Client: A tryptophan sits on a helix of my target, a DUF1249 domain-containing protein from Micromonospora, at the site facing a 90-residue minibinder.

The target sequence is: MRNLGSSIEFREQPWPAIAARLHGVLDDSATYEPVLDIVDSVIAFEAEALLAGTTSMFDLVVTPKPITPPPVDVVVVRSLYGRITIEHISHTGRNDRIERPAQEGVALFWRFMIEKFVHPTPTGAPPDQEIP

The starting binder is: MSKEVMVVVRRVFELMQLYRQARAGGDEDDEEAIEEIIFRLEKIIARIEKLIEKLKKSGDEEDEEDIVFLNEILGILREALEELKEEMKR

Predicted starting complex, target first:
């Protein structure tokens, strides 16, 4: 019997360990520097107790604490080609993705986290009751 | 980003955790918990408004990005507050 498929749980890492891994990455660290800036902001904001983090390859994966059993709502942070991409992957079917220049990454991350988790519908004007 | 802004962002996120717990854990209409969240939203909105005014009066160029960011956060919070107040009317 193998533990394959969808049984993979969110296995958090300490935020300083995530920072160390991104800092020590083999290629040029400039590629992942915007992601590292976001990790450093979690530590600087003293938010380690509020957010759980891990890495997938060199993407940052974040979920608010407490961590739920799978499937887990996550935010994925990726840096590529001088841009930062932040994507919310929700088990309730509302996924959002935004991409901005990498230098905007920290402010974008915190705005995105607040927008997604401050109220049940983070978009401003829900188009409910509009049935064709 | 200034230390005052960092504290505010953290407090907003802590409020979000309380809201998630209230919504995810219960099957009842928890009006008292929602009223508490509305109360805390109103307080933190007022604190952000005062912080924006303080930063504007200081005149520091470095504070301009914080003001833009805080206004974005304020818009999100005001919309969330409006939605919660509409829920309480039902």
């Amino acid at each position: 019997m193998r533990n394959l498929g969808s049984s993979i749980e969110f296995r958090e890492q300490p935020w300083p360990a995530i920072a160390a891994r991104l800092h020590g990455v083999l290629d040029d660290s400039a590629t992942y520097e915007p992601v590292l800036d976001i990790v450093d902001s979690v530590i600087a904001f003293e938010a380690e107790a509020l957010l759980a983090g891990t890495t997938s390859m060199f993407d940052l994966v974040v979920t608010p604490k407490p961590i739920t059993p799978p499937p887990v709502d996550v935010v994925v942070v990726r840096s590529l080609y001088g841009r930062i991409t932040i994507e919310h992957i929700s088990h309730t079917g509302r996924n959002d993705r935004i991409e901005r220049p990498a230098q905007e990454g920290v402010a974008l991350f915190w705005r995105f986290m607040i927008e997604k988790f401050v109220h049940p519908t983070p978009t401003g004007a829900p188009p409910d009751q509009e049935i064709p | 980003m200034s230390k005052e802004v960092m504290v505010v962002v953290r407090r907003v996120f802590e409020l979000m955790q309380l809201y998630r717990q209230a919504r995810a854990g219960g099957d009842e209409d928890d009006e008292e918990a929602i009223e508490e969240i509305i109360f805390r939203l109103e307080k933190i909105i007022a604190r952000i408004e005062k912080l924006i005014e303080k930063l504007k009066k200081s005149g520091d160029e470095e504070d301009e990005e914080d003001i833009v960011f805080l206004n974005e956060i304020l818009g999100i919070l005001r919309e969330a507050l409006e939605e919660l107040k509409e829920e309480m009317k039902r």

How do they fit together?

Consultant: All structures and binding effects here come from computation, not measurement. The binder's first helix lies against the tryptophan, W110, and other nonpolar target residues, including F45, L50 and I114. Its third helix meets the target's A107, R111, E115 and H119. Each mutant is made from the best design so far, the template, and compared with it.

Client: What is the expected binding outcome of L77→F in the binder's third helix?

Consultant: Probably diminished binding. Leucine only grazes target V118, whereas phenylalanine rests against both I114 and V118. Elsewhere, binder Q17 gains target L50, but binder F13 and I73 lose target P64 and R111, respectively. The larger ring may unsettle the surrounding fit.

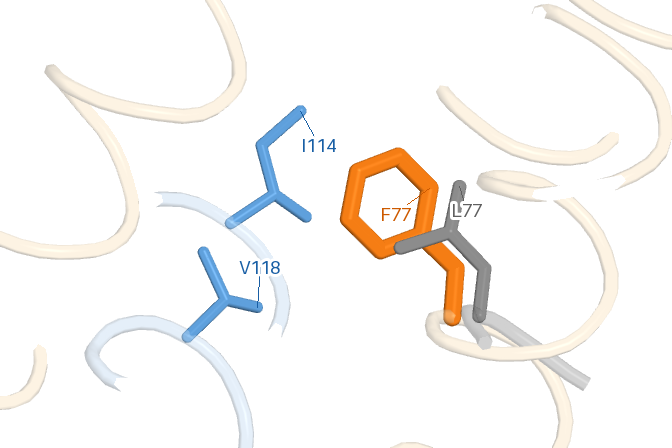
L77→F beside target I114 and V118, with the old side chain gray, the new one orange and target residues blue. These views use one predicted model apiece and draw its polar contacts as dashes; the text follows the consensus of the predictions, so the two can differ.

Client: Does V9→L, in the first helix, reduce the binder's affinity for the target?

Consultant: Yes, it reduces the predicted affinity. Valine touches two target aromatics, F45 and W110, while leucine keeps only F45. Binder Q17 again gains target L50, and binder F13 loses target P64. Both side chains are nonpolar, so shape is the likely problem. Valine stays.

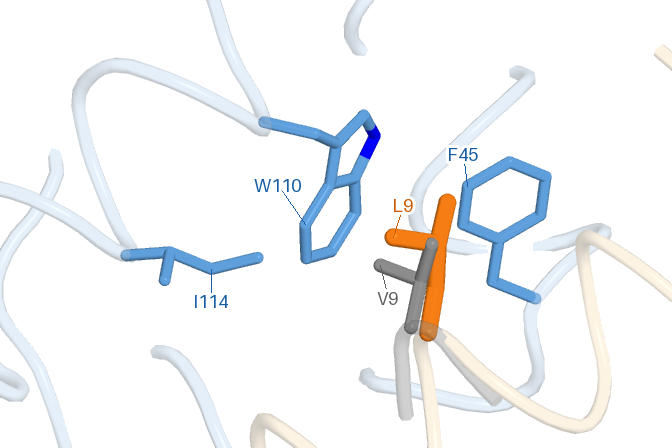
V9→L with target F45, W110 and I114.

Client: Tell me if E14→D compromises binding.

Consultant: Yes, modelled binding is compromised. This first-helix glutamate leans on target L50. Aspartate makes no lasting target contact, and binder F13 loses target P64. Since the charge is the same, glutamate's extra methylene probably supplies useful reach, and the template keeps it.

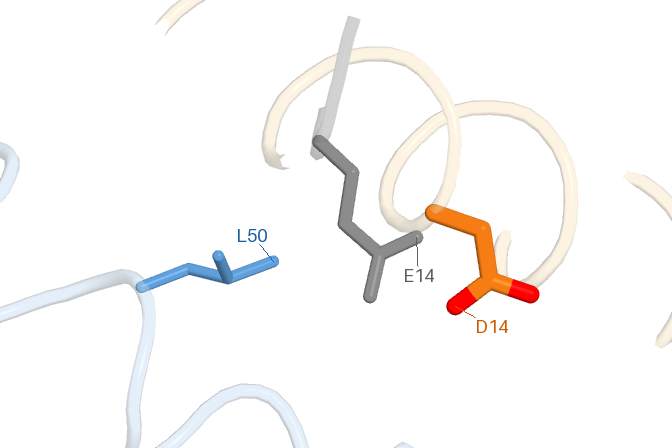
E14→D with target L50.

Client: What is the expected outcome of V12→F?

Consultant: Probably greatly diminished binding. Valine sits on the first helix against target I114. With phenylalanine, the binder cannot be placed reliably, so there are no new contacts to interpret. A plausible reading is that the ring is too large for this space.

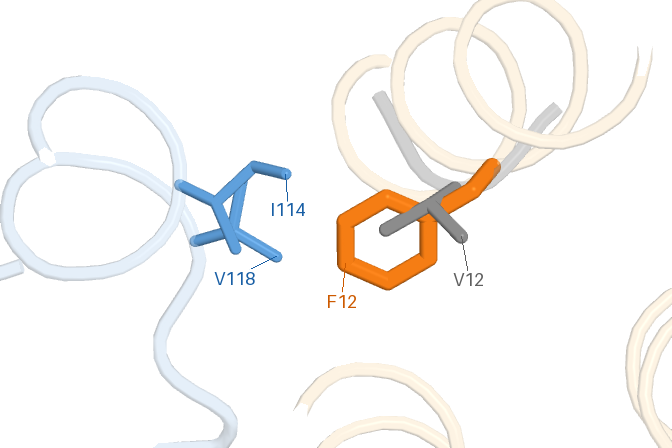
V12→F with target I114 and V118.

Client: Does F69→I reduce affinity?

Consultant: Yes, predicted affinity falls sharply. From the third helix, F69 lies against target A107 and R111, and the isoleucine mutant has no dependable bound arrangement. A flat ring can cover both a small alanine and the long arm of an arginine, which a shorter, branched side chain may fail to do.

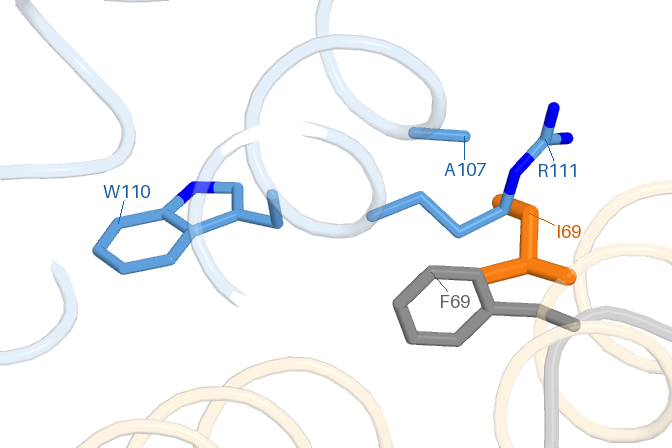
F69→I with target A107, W110 and R111.

Client: Tell me if E83→H compromises binding.

Consultant: No, binding is predicted to stay about the same. The third-helix glutamate hydrogen-bonds to target H119, while histidine finds no stable partner. Binder R10 also loses its bond to the backbone of target E46. Neither bond appears essential, but with no gain the template keeps E83.

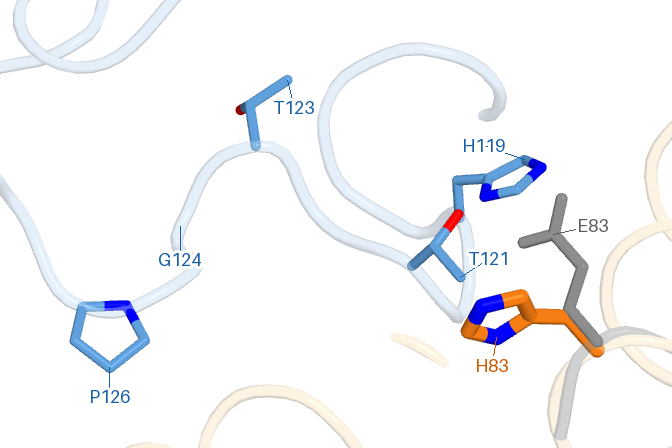
E83→H with target residues including H119, T121 and P126.

Client: What should I expect from E72→R?

Consultant: Probably weaker binding. Glutamate, on the third helix, rests against target R111 and forms a salt bridge with it. Arginine still touches R111 and makes a new bridge to target E115, but it brings two positive charges together, and binder I73 loses R111. Repulsion may outweigh the new pairing.

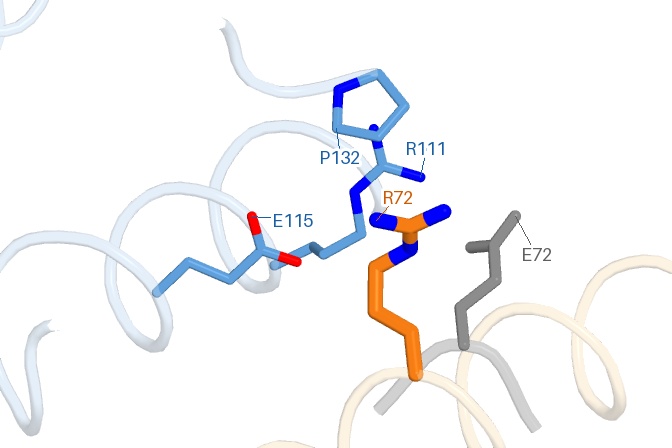
E72→R with target R111, E115 and P132.

Client: Does E72→S reduce affinity?

Consultant: No, it leaves computed affinity roughly as is. Serine only brushes target R111, the salt bridge disappears, and binder F13 loses target P64. This suggests that the bridge is dispensable and that arginine's penalty comes from its own charge or bulk. The template retains E72.

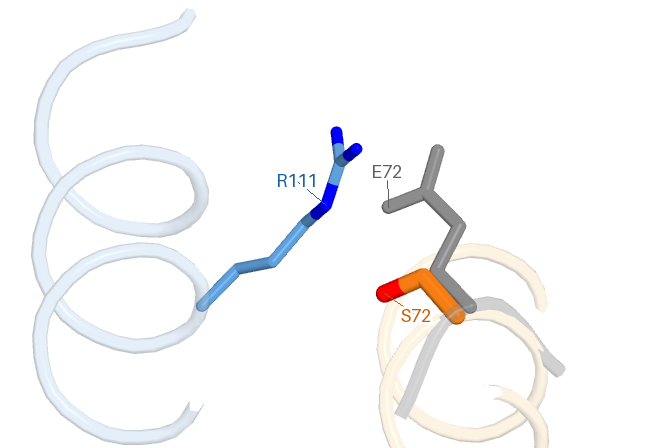
E72→S with target R111.

Client: Tell me if F69→H compromises binding.

Consultant: Yes, predicted binding is severely compromised. Phenylalanine's fit against target A107 and R111 gives way to a complex with no trustworthy arrangement. Histidine is aromatic but smaller and more polar. Taken with isoleucine, it suggests that this spot needs a ring that is both broad and nonpolar.

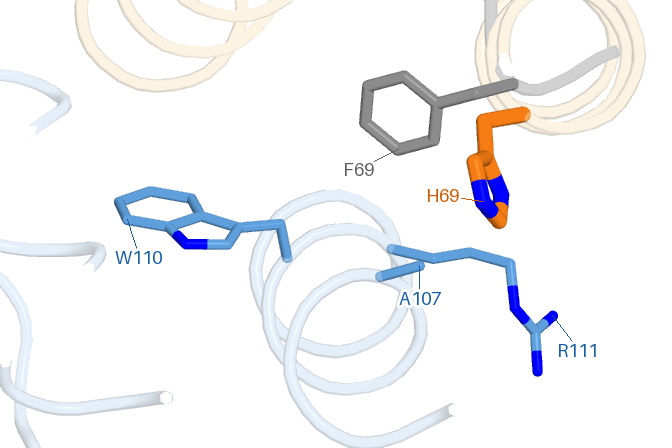
F69→H with target A107, W110 and R111.

Client: What is the expected outcome of V9→L together with Q17→D?

Consultant: Probably diminished binding. In the template's first helix, V9 touches target F45 and W110, and Q17 hydrogen-bonds to the backbone of target K65. The mutant's placement is too uncertain to describe its contacts. V9→L is already unfavorable alone, so aspartate's share of the loss is unclear.

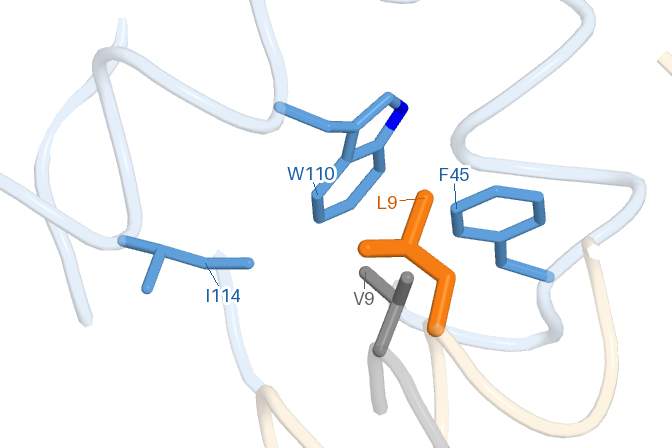
V9→L with target F45, W110 and I114.

Client: Does A24→M reduce affinity?

Consultant: No, it raises the predicted affinity, and this mutant becomes the template. Neither side chain at this first-helix position holds a steady contact with the target, so the contacts don't explain the gain. Binder F13 loses target P64 here too, making that loss a poor explanation for the earlier setbacks.

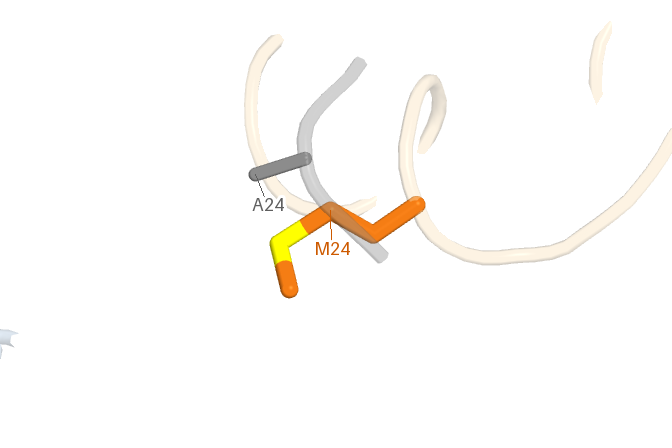
A24→M, with no target residue near enough to draw.

Client: Tell me if I73→L compromises binding.

Consultant: Yes, modelled binding suffers. In the current template, this third-helix isoleucine touches target R111 and I114, whereas leucine reaches only I114. The two are the same size, so the position of the branch probably lets isoleucine span both partners. I73 stays.

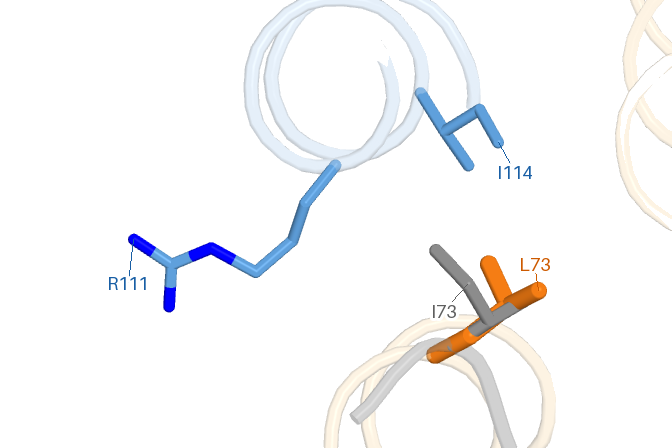
I73→L with target R111 and I114.

Client: What is the expected outcome of R23→A?

Consultant: Probably improved binding, and A23 joins M24 in the template. The first-helix arginine only skims target P120, and alanine has no consistent target contact. Alanine favors helices and removes a flexible, charged side chain from the rim, which might help, but no new contact accounts for the result.

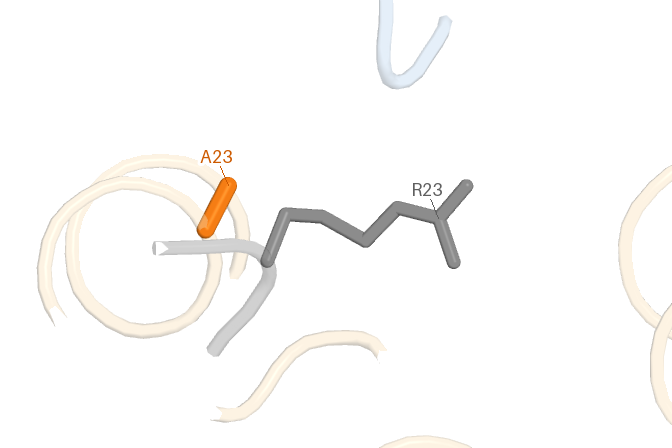
R23→A, with the old binder laid onto the new pose and no target residue near enough to draw.

Client: Do F13→L and M16→I together reduce affinity?

Consultant: No, they raise the computed affinity, and both first-helix substitutions carry forward. Leucine keeps phenylalanine's contacts with target L50, L51 and W110 but gives up M113 and I114. Isoleucine keeps methionine's contacts with target F117 and V118 and adds P64. Binder R10 gains a hydrogen bond to the backbone of target F45, and binder L77 settles against target V118. The more compact pair may let the helices seat better, though neither substitution can be credited alone.

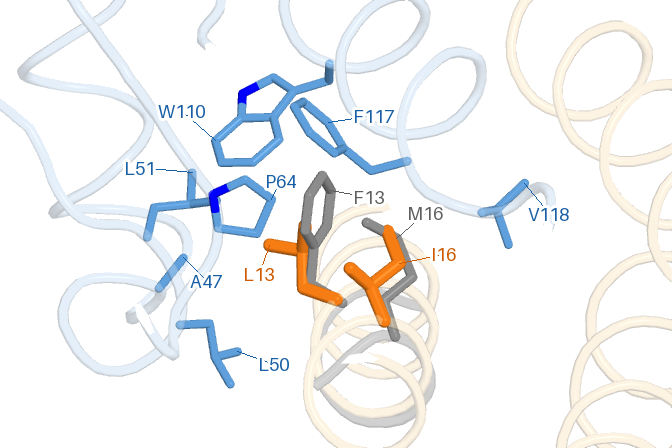
F13→L and M16→I with target residues including L50, L51, P64, W110, F117 and V118.

Client: Tell me if Q17→F with R20→Y compromises binding.

Consultant: Yes, predicted binding is compromised. On the template's first helix, Q17 now hydrogen-bonds to the backbone of target A49, and R20 to the backbone of target P64 and P66. The rings lose these bonds. Phenylalanine lies against target L50, L51, P64 and F117, and tyrosine against the last two.

The binder also shifts, gaining contacts with target M113 and I114 while its I16, M24 and L77 lose target P64, P66 and V118, respectively. Added nonpolar contact seems a poor trade for the backbone bonds, though the two substitutions cannot be separated.

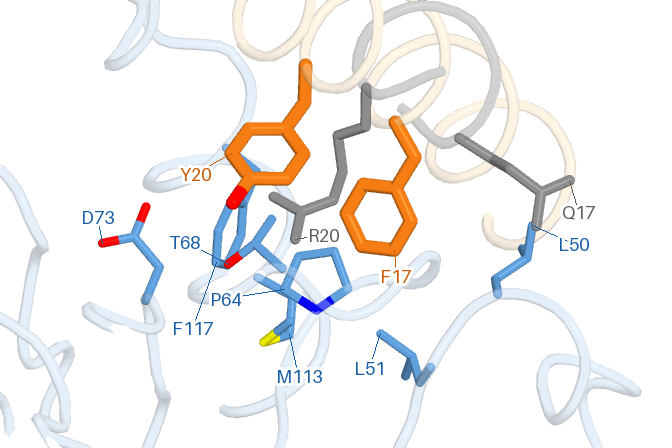
Q17→F and R20→Y with target residues including L50, L51, P64 and F117.

Client: What should I expect from I16→K with Y19→L?

Consultant: Probably diminished binding, so this first-helix pair is left behind. Lysine keeps target F117 and V118, trades P64 for I114, and hydrogen-bonds to the backbone of M113 and I114. Leucine touches target P120 as tyrosine does, and binder Q17 regains its bond to the backbone of target K65. Placing a charge among nonpolar residues may cost more than those bonds repay, but losing the tyrosine could also matter.

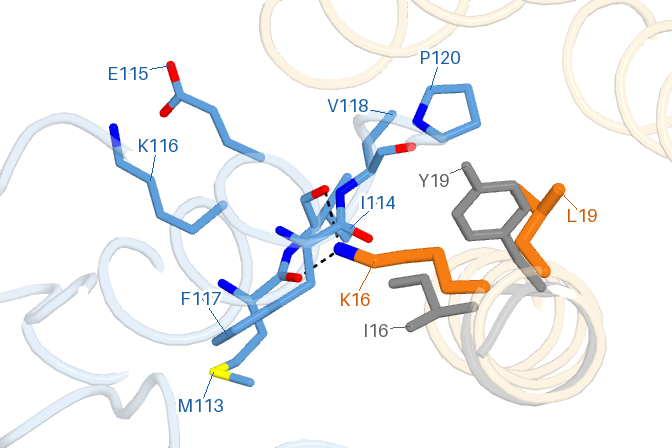
I16→K and Y19→L with target residues including M113, I114, F117, V118 and P120.

Client: Does V9→I reduce affinity?

Consultant: No, predicted affinity is about the same, and the template keeps valine. Isoleucine preserves the contacts with target F45 and W110. Binder Y19 gains a bond to the backbone of target T121, and binder E83 touches target P120, without evident benefit. Valine and isoleucine both branch next to the backbone, unlike leucine, which may be why they suit this position.

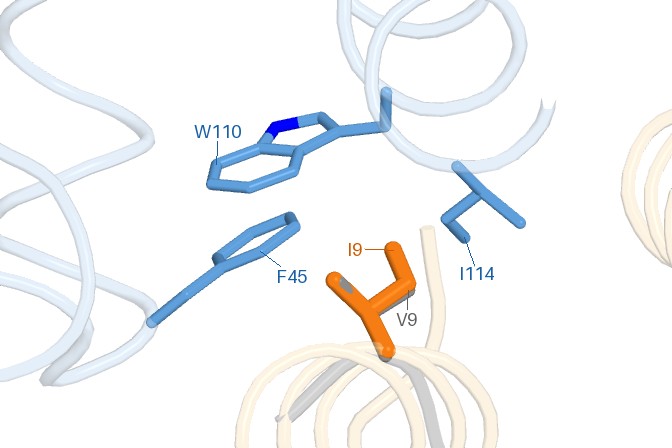
V9→I with target F45, W110 and I114.

Client: Tell me if L84→E compromises binding.

Consultant: No, modelled binding is intact, though no better, so L84 stays. This third-helix leucine rests on target P120, while glutamate has no steady partner. Binder R10 loses its bond to target F45, and binder Q17 loses target A49 and L50. The contacts don't explain why these losses are tolerated.

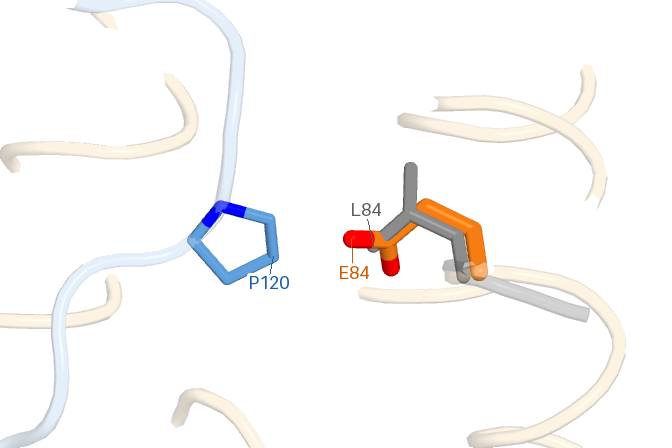
L84→E with target P120.

Client: Which design comes out best overall?

Consultant: The template carrying F13→L, M16→I, R23→A and A24→M. It is predicted to bind far better than the starting design, and its interface is modelled with confidence. In this complex, binder M24 does reach target P66 and T68.

Its sequence is: MSKEVMVVVRRVLELIQLYRQAAMGGDEDDEEAIEEIIFRLEKIIARIEKLIEKLKKSGDEEDEEDIVFLNEILGILREALEELKEEMKR

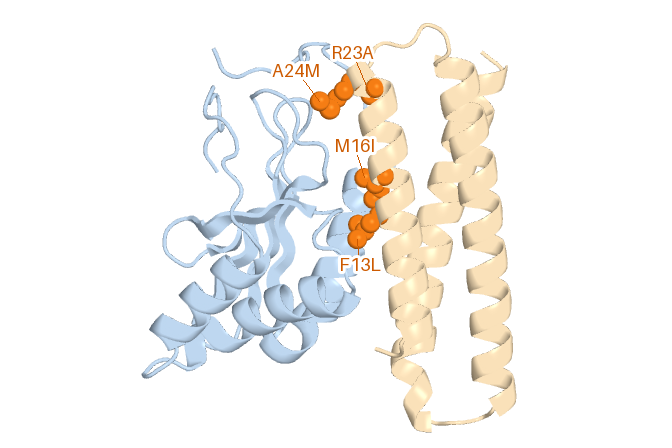
The whole final complex, with the target pale blue, the binder pale orange and the side chains that differ from the start as orange spheres.

Client: So what does this target want from a binder?

Consultant: The predictions favor a closely fitted nonpolar core. On the binder's first helix, that means valine or isoleucine at 9 against target F45 and W110, a small valine at 12 against target I114, and leucine at 13 paired with isoleucine at 16. On the third helix, they favor phenylalanine at 69 over target A107, W110 and R111, isoleucine at 73, and leucine at 77.

Around that core, they favor glutamate's reach at binder position 14, side chains at 17 and 20 that can hydrogen-bond to the target's loop backbone, alanine at 23 and methionine at 24. Binder positions 72, 83 and 84 each tolerate losing a contact.

They argue most strongly against a bulky ring at 12 or replacing the phenylalanine at 69. They also disfavor leucine at 9 or 73, phenylalanine at 77, a positive charge at 72 beside target R111, paired aromatics at 17 and 20, and lysine at 16 combined with leucine at 19.